# Varying an antibody against a helix-turn-helix protein

Our target is a DNA-binding helix-turn-helix protein from Eubacteriales: MALTIQERLKDLRVERGLTLGQLAEQTHLSKSALGSYEADDFKDISHYALIRLAKFYGVTADYLLGLA

We start from this antibody Fv, its heavy chain (HC) and light chain (LC) each numbered sequentially: VH: QVQLVQSGAEVKKPGSSVKVSCKASGYTFTDATMSWVRQAPGQGLEYLGYINLDPLVANYNDKFKGRVTITADKSTSTAYMELSSLRSEDTAVYYCARRDYRPGRPQTEVWGQGTMVTVSS VL: DVVMTQSPLSLPVTLGQPASISCRSSQSLLDRVLQMHVYWFQQRPGQSPRRLIYKVSNRDSGVPDRFSGSGSGTDFTLKISRVEAEDVGVYYCMQIPEAQITFGQGTKLEIK

Predicted complex (target, then binder):
Amino acid sequence: MALTIQERLKDLRVERGLTLGQLAEQTHLSKSALGSYEADDFKDISHYALIRLAKFYGVTADYLLGLA
Amino acid sequence: QVQLVQSGAEVKKPGSSVKVSCKASGYTFTDATMSWVRQAPGQGLEYLGYINLDPLVANYNDKFKGRVTITADKSTSTAYMELSSLRSEDTAVYYCARRDYRPGRPQTEVWGQGTMVTVSS
Amino acid sequence: DVVMTQSPLSLPVTLGQPASISCRSSQSLLDRVLQMHVYWFQQRPGQSPRRLIYKVSNRDSGVPDRFSGSGSGTDFTLKISRVEAEDVGVYYCMQIPEAQITFGQGTKLEIK
């Protein structure tokens, strides 16, 4: 079963060994926002956050969105 | 080829410290996480901690809290693990290991050759 | 803290026969992402460890297809479909639950 965007974001963070607080410091996104993006019931992520996370993790936005 | 070359064997007295180096080559140093694992003679693997190289963040096994420090020097592509207040039970082979975490690439993990640290009086 | 418990600890196998090693996590890994971070390593006599399986069931580059991994929840398994002489060594499972790496105690595979 393909990973959701929430699961892909958590997978990338866990793989890099980062806490949400550490990720927040490096991406300049709030810790609470980052936690929400990884939550099962969260449906929306801003294009700003998506772009920053894609650049930070070195992946495409298509990968995060499940289109690749 | 990706390689991790560790510093040579050390014999230390109890109460002293040891710093083991791990020089990386054959990849962009900041593309991976560097972990440190030890193995006492005849025993299993024990995790010490790791350092994420971009961003530069270290995390440690709580069992070694206050005794272990993991650092890196990006200019020489070298990671270091320092263990202080050595005891005889710290006698072990110490390994560094590199883990590639990026999707869409062949997944590889490379280990150093190990550094024997003997703690004896 | 998560403890990974392997069984058996010693596994004598006849050459050419299958082998199976179990790894059980002390915490329920119902989070699908955390379940994904289970890994298997081989350590041949006198050598550094080598990763065989990443993320439960994916073989590392250069690992023969006779090695396979599976599992979910708290129970994970490494299988060798046909044991060869070069498979002698100690096998470890490993997990990364939220930035803490935890190894099982190891399973020594030998040819009887």

Every structure and binding outcome here is a computed prediction rather than a measurement.

## 1. HC Arg99Asn

We begin in CDR-H3 with HC Arg99Asn. The arginine forms a salt bridge with target Glu15 and hydrogen-bonds to its backbone. With this replacement in place, the binder is predicted to hold the target about as before. Asparagine makes no lasting contact, which suggests that this salt bridge is dispensable. The starting design remains our reference, meaning the best design so far, on which each step builds.

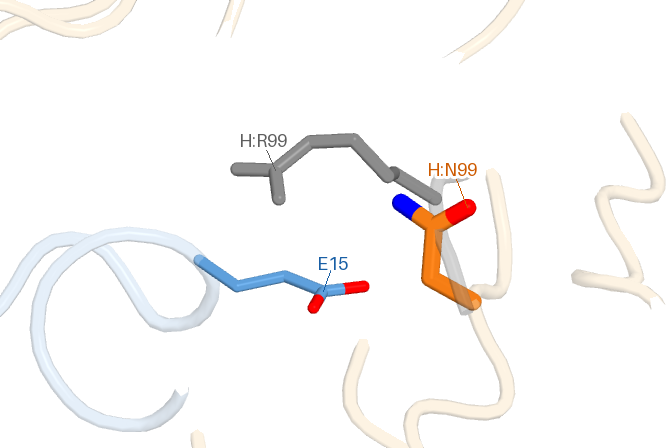
HC Arg99Asn beside target Glu15, with the old side chain gray, the new one orange and the target blue. Only one of the repeated predictions is pictured each time, with dashes for its possible hydrogen bonds; the text goes by what most predictions agree on, which may be fewer bonds.

## 2. HC Tyr101Val/LC Glu98Asp

Next comes HC Tyr101Val/LC Glu98Asp. The CDR-H3 tyrosine lies against target Glu15 and Arg16 and hydrogen-bonds to Arg16, while the CDR-L3 glutamate forms salt bridges with target Lys10 and Arg13. Relative to the reference, the pair seems to leave modeled complex formation about the same. Valine keeps the packing without the hydrogen bond, and aspartate has no steady partner, so the lost polar links apparently add little. We keep neither replacement.

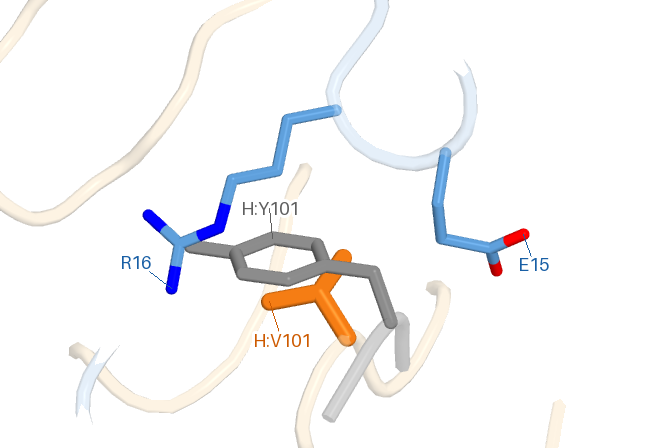
HC Tyr101Val with target Glu15 and Arg16.

## 3. HC Asn52Ser

In CDR-H2, HC Asn52Ser replaces a residue that only grazes target Arg16 and Leu18. Introducing it leaves predicted affinity roughly level. Serine hydrogen-bonds to the backbone of target Arg16, while LC Tyr39 loses its hydrogen bond to target Glu15. Gain and loss may cancel, and the reference stays.

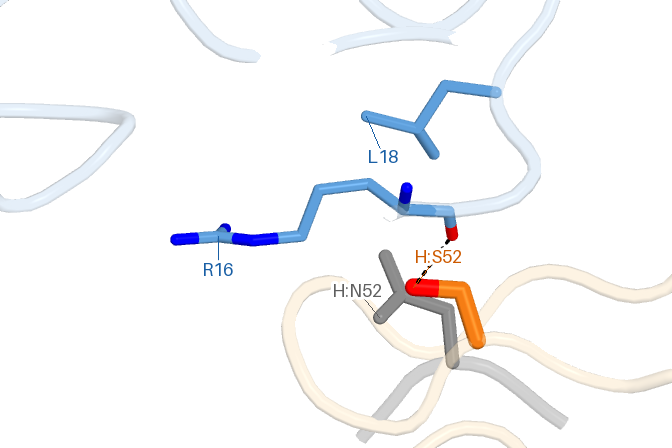
HC Asn52Ser with target Arg16 and Leu18.

## 4. LC Glu98Asp

Now we take LC Glu98Asp alone, shortening the side chain that pairs with target Lys10 and Arg13. Once it is made, the binder is expected to bind much as before. Aspartate has the same charge but holds no steady contact. Perhaps the salt bridges barely repay the cost of drawing charged groups out of water. We keep glutamate.

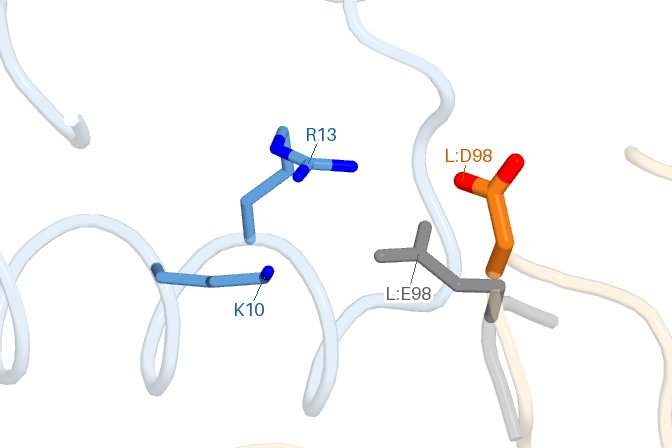
LC Glu98Asp with target Lys10 and Arg13.

## 5. HC Thr33Ile

HC Thr33Ile takes us to CDR-H1, where threonine just brushes target Glu15 and Arg16. Relative to the reference, this replacement is predicted to favor complex formation. Isoleucine rests against target Arg16, although HC Pro103 leaves target Tyr63 and LC Tyr39 loses its hydrogen bond to target Glu15. Remember that arginine has a hydrocarbon stem beneath its charged tip, and a larger nonpolar neighbor may cover it better. HC Ile33 joins the reference.

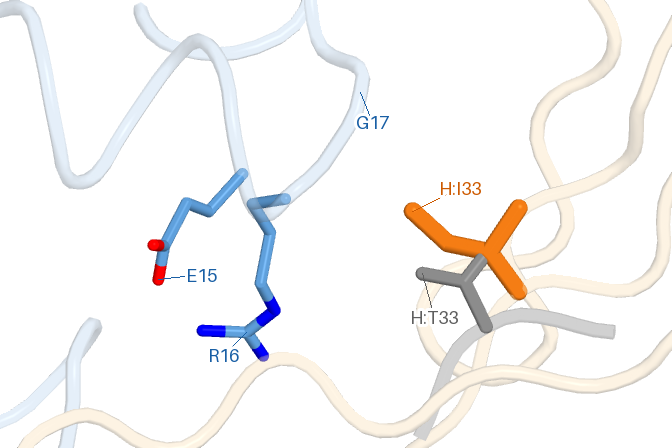
HC Thr33Ile with target Glu15, Arg16 and Gly17.

## 6. HC Asp54Met

Back in CDR-H2, HC Asp54Met changes a residue whose backbone hydrogen-bonds to target Arg16. Introducing methionine keeps computed affinity about where it was. The hydrogen bond survives, and because it comes from the binder's main chain, the side chain probably matters little. Aspartate stays.

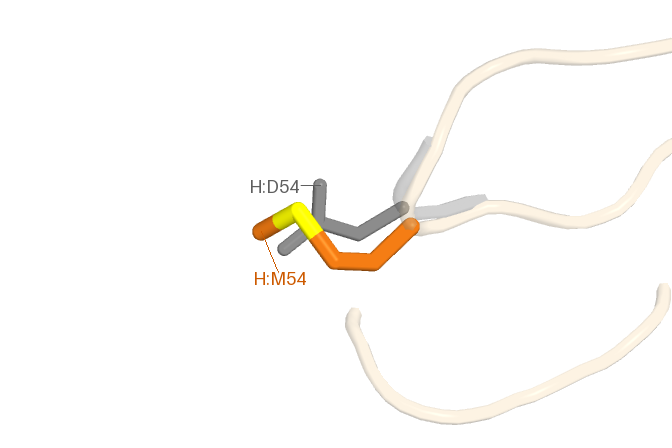
HC Asp54Met, with no target residue near enough to draw.

## 7. LC Glu98Asp

We return to LC Glu98Asp, now with HC Ile33 present. The glutamate still pairs with target Lys10 and Arg13. With aspartate in place, modeled binding is essentially unchanged. This time the shorter side chain reaches target Arg13 but not Lys10, and the missing link appears to cost little. The reference stands.

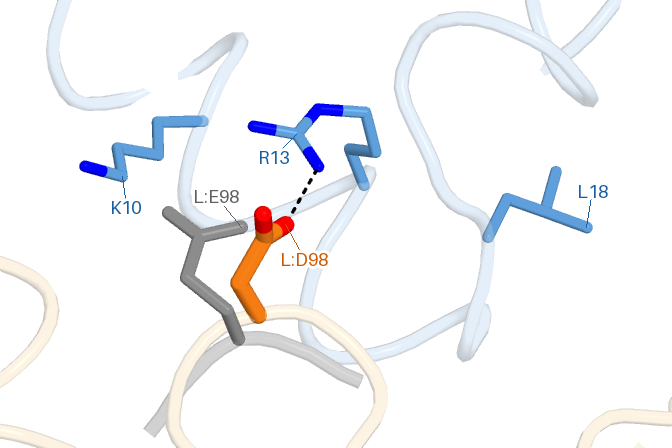
LC Glu98Asp with target Lys10, Arg13 and Leu18.

## 8. LC Val33Lys

Consider LC Val33Lys in CDR-L1. The valine sits against a target helix, touching Glu7, Lys10 and Asp11. Compared with the reference, lysine is predicted to disfavor the complex. It contacts only target Glu7, and LC Arg32 loses its hydrogen bond to the backbone of target Ala2, though HC Gln107 gains one to target Glu15. Despite the nearby acids, no new salt bridge forms, so compact packing seems more useful here than positive charge. We keep valine.

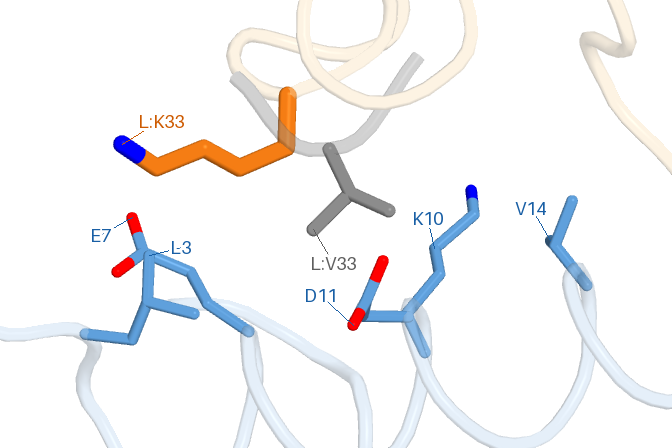
LC Val33Lys with target Leu3, Glu7, Lys10, Asp11 and Val14.

## 9. HC Tyr101Val

Here is HC Tyr101Val by itself. The tyrosine leans on target Glu15 and Arg16 and hydrogen-bonds to the latter. Putting valine into the binder roughly preserves its predicted affinity. Valine touches the same residues without the hydrogen bond, suggesting that a modest nonpolar surface is enough. With no clear gain, tyrosine stays.

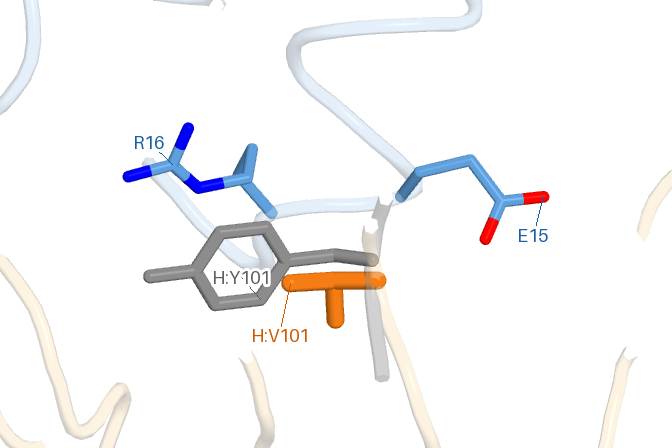
HC Tyr101Val beside target Glu15 and Arg16.

## 10. LC Val33Arg

LC Val33Arg revisits the valine nestled against target Glu7, Lys10 and Asp11. Once arginine is there, the binder is expected to bind more loosely. Arginine finds no stable contact, LC Asp31 loses its packing and salt bridge with target Lys10, and LC Arg32 lets go of the backbone of target Ala2. As with lysine, a long, positive side chain seems to fit poorly and unsettle its neighbors. Valine remains.

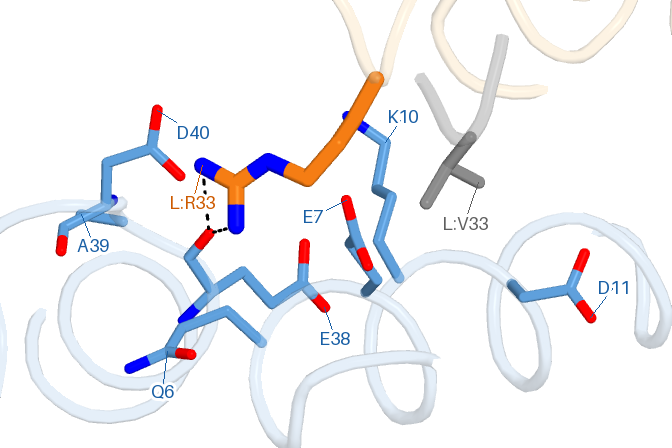
LC Val33Arg with target residues including Glu7, Lys10, Asp11 and Glu38.

## 11. HC Pro55Ala

Now to HC Pro55Ala in CDR-H2, where proline touches the target's helical residues Gln26 and Phe56. Against the reference, alanine seems to favor formation of the modeled complex. It retains only the contact with target Gln26, while HC Gln107 gains a hydrogen bond to target Glu15. The local contacts don't explain the gain, though removing proline's ring may let the loop settle differently. We carry alanine forward.

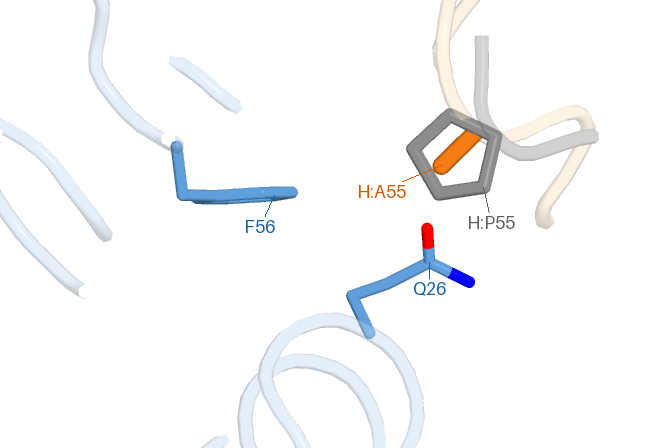
HC Pro55Ala with target Gln26 and Phe56.

## 12. HC Ala55Val/LC Val38Arg

HC Ala55Val/LC Val38Arg changes that alanine, which touches target Gln26, along with a CDR-L1 valine that has no lasting target contact. Introducing the pair raises predicted affinity. HC Val55 reaches target Gln26 and Phe56, and HC Val57 takes over from HC Asn52 in packing against target Leu18. LC Arg38 has no steady target partner either. Fuller nonpolar packing is a plausible reason, but we cannot separate it from an indirect effect of the arginine. Both replacements enter the reference.

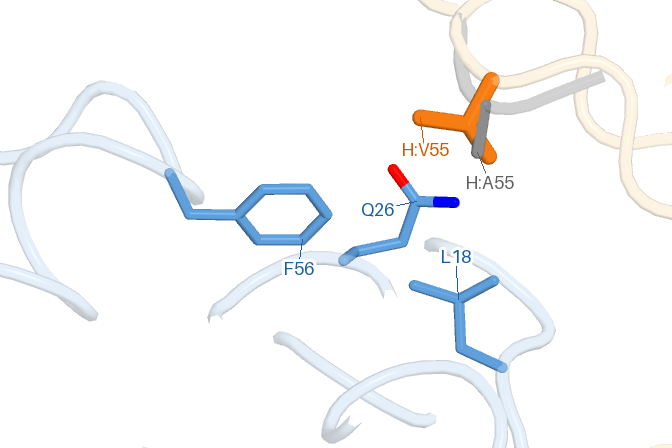
HC Ala55Val with target Leu18, Gln26 and Phe56.

## 13. HC Val55Ser/HC Asn59Ile

Staying in CDR-H2, we try HC Val55Ser/HC Asn59Ile. The valine contacts target Gln26 and Phe56, and the asparagine hydrogen-bonds to target Gln22 and the backbone of target Gly17. With both replaced, the binder is predicted to bind far more loosely.

Serine touches only target Gln26, and isoleucine merely skims target Gly17, Leu18 and Gln22. HC Val57 also leaves target Leu18, while HC Pro103 regains target Tyr63. Serine offers little nonpolar surface and isoleucine's side chain cannot hydrogen-bond, so either or both could be responsible. We keep neither.

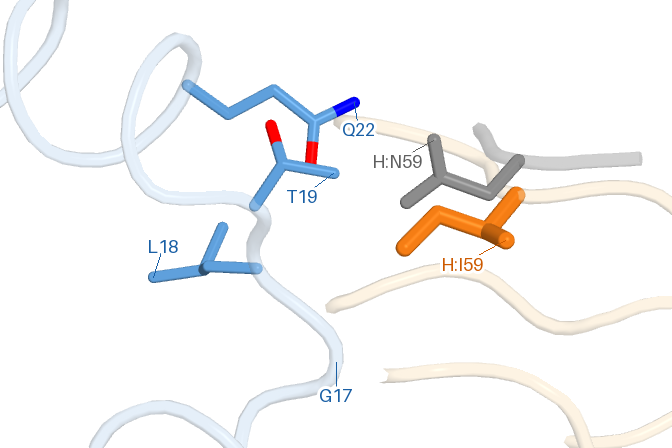
HC Asn59Ile with target Gly17, Leu18, Thr19 and Gln22.

## 14. HC Asn52Tyr/HC Tyr101Arg

Next is HC Asn52Tyr/HC Tyr101Arg. In the current reference, the asparagine hydrogen-bonds to the backbone of target Arg16, and the tyrosine lies against target Glu15 and Arg16. Relative to that design, the pair is computed to strongly disfavor complex formation.

HC Tyr52 hydrogen-bonds to target Arg16 and presses against it, Leu18 and Phe56. HC Arg101 hydrogen-bonds to the backbone of target Tyr57 and touches target Arg16, bringing positive charges together. Meanwhile HC Val55 loses target Phe56, and HC Gln107 its bond to target Glu15. Repulsion, crowding by the new ring, or both may outweigh the added contacts. The reference stays.

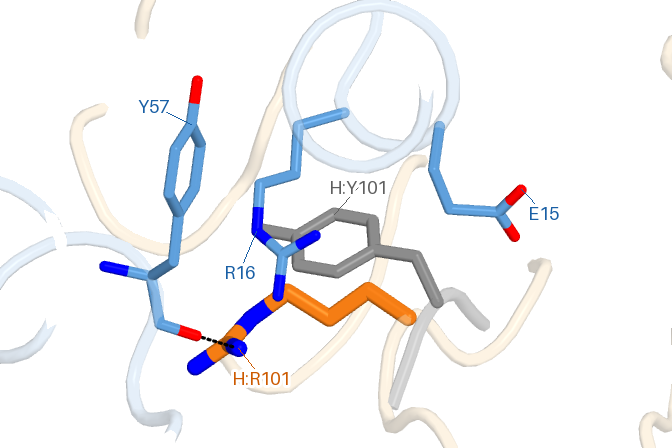
HC Tyr101Arg with target Glu15, Arg16 and Tyr57.

## 15. HC Asn52Lys/HC Asn59Lys

HC Asn52Lys/HC Asn59Lys replaces the asparagines that hydrogen-bond to the target backbone at Arg16 and Gly17, the second also bonding to target Gln22. Introducing the lysines sharply lowers predicted affinity. The modeled complex has no reliable arrangement, so we cannot read new contacts from it. Long, positive side chains may be hard to accommodate near target Arg16, but that is conjecture. Both asparagines stay.

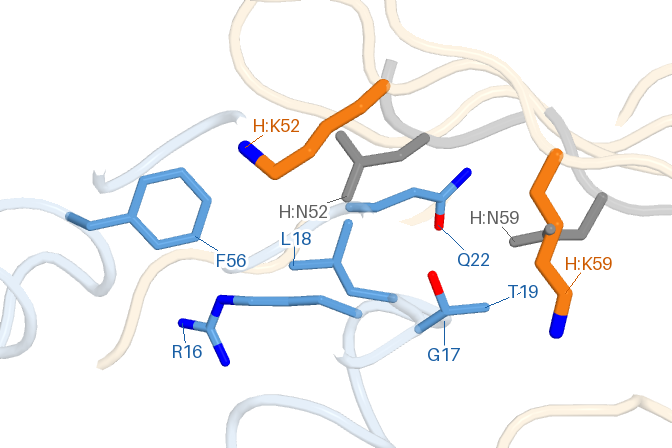
HC Asn52Lys/HC Asn59Lys with target residues including Arg16, Gly17, Leu18 and Gln22.

## 16. HC Val55Lys

HC Val55Lys changes only the valine that meets target Gln26 and Phe56. With lysine installed, the binder is expected to hold the target less tightly. Lysine keeps target Phe56 but loses Gln26. The backbone of HC Ala58 gains a hydrogen bond to target Gln22, and HC Gln107 loses its bond to target Glu15. This patch probably prefers a compact nonpolar side chain to a flexible, charged one. We retain valine.

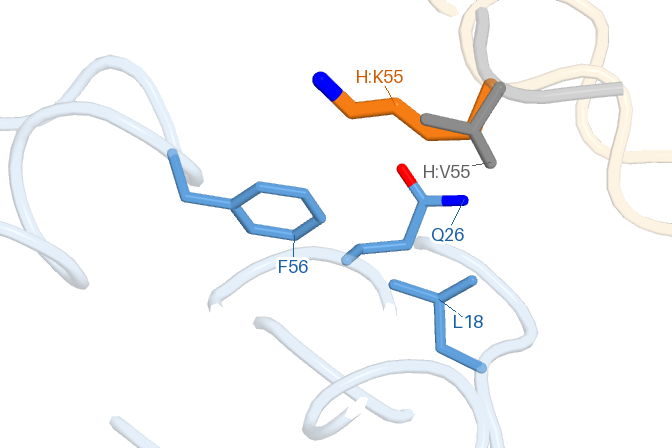
HC Val55Lys with target Leu18, Gln26 and Phe56.

## 17. LC Glu98Asp

We meet LC Glu98Asp in the current reference, where glutamate again bridges to target Lys10 and Arg13. By comparison, predicted complex formation seems largely unaffected. Aspartate pairs only with target Arg13, as in step 7, so the length of this acid appears unimportant. Glutamate stays.

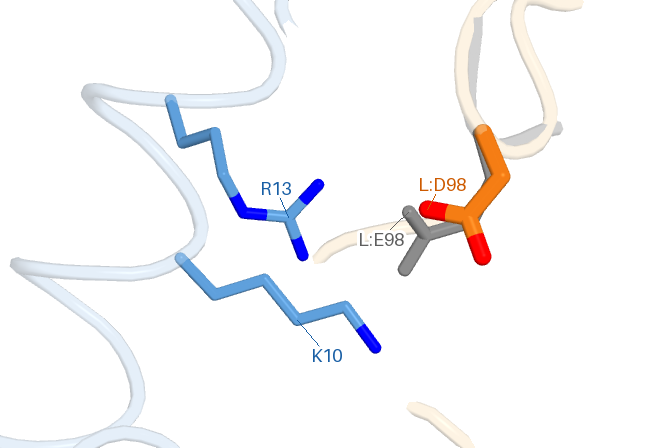
LC Glu98Asp beside target Lys10 and Arg13.

## 18. LC Leu29Ser

LC Leu29Ser alters a CDR-L1 leucine that makes no persistent contact with the target. Introducing serine leaves modeled affinity much the same. It makes no steady contact either, which probably explains the indifference. We leave the reference as it is.

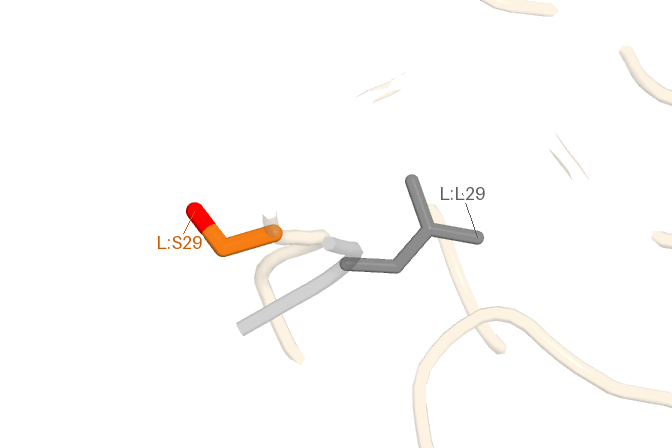
LC Leu29Ser, with no target residue close enough to show.

## What this target wants from a binder

The best design comes from step 12. It carries HC Thr33Ile/HC Pro55Val/LC Val38Arg and is predicted to bind far better than the start, with a confidently modeled interface.

Here is its sequence: VH: QVQLVQSGAEVKKPGSSVKVSCKASGYTFTDAIMSWVRQAPGQGLEYLGYINLDVLVANYNDKFKGRVTITADKSTSTAYMELSSLRSEDTAVYYCARRDYRPGRPQTEVWGQGTMVTVSS VL: DVVMTQSPLSLPVTLGQPASISCRSSQSLLDRVLQMHRYWFQQRPGQSPRRLIYKVSNRDSGVPDRFSGSGSGTDFTLKISRVEAEDVGVYYCMQIPEAQITFGQGTKLEIK

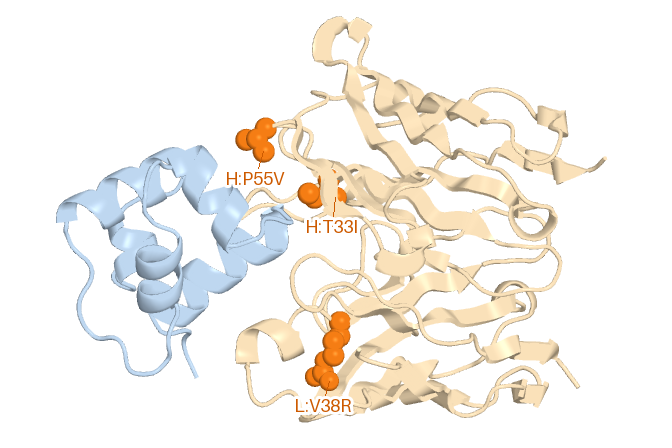
The whole final complex, with the target pale blue, the binder pale orange and the side chains that differ from the start as orange spheres.

The heavy chain gathers where a target helix ends at Glu15 and Arg16 and turns into a loop. Here the predictions favor nonpolar packing, with isoleucine at HC 33 against target Arg16, and tyrosine or valine at HC 101. At HC 55, facing target Gln26 and Phe56, they favor a small nonpolar residue over proline or lysine, although valine's advantage over alanine is seen only together with LC Arg38.

They also favor short hydrogen-bonding side chains along the target backbone at Arg16 and Gly17: asparagine or serine at HC 52, and asparagine at HC 59. The evidence against larger residues there comes only from paired replacements. HC Tyr50 and HC Val57 add contacts at the target's Gly17, Leu18 and Gln22, but are never varied.

The light chain follows the target helix from Glu7 to Glu15. LC Asp31, Arg32, His37 and Lys55, also unvaried, supply charged and polar partners, and among them the predictions favor compact valine at LC 33. The salt bridges of HC Arg99 and LC Glu98 appear dispensable.

Finally, the predictions argue against lysine or arginine at LC 33, against lysine at HC 55 and, more tentatively, against crowding target Arg16 with bulky or positive side chains. Charged as this surface is, they favor close nonpolar packing with the hydrogen bonds to its backbone preserved.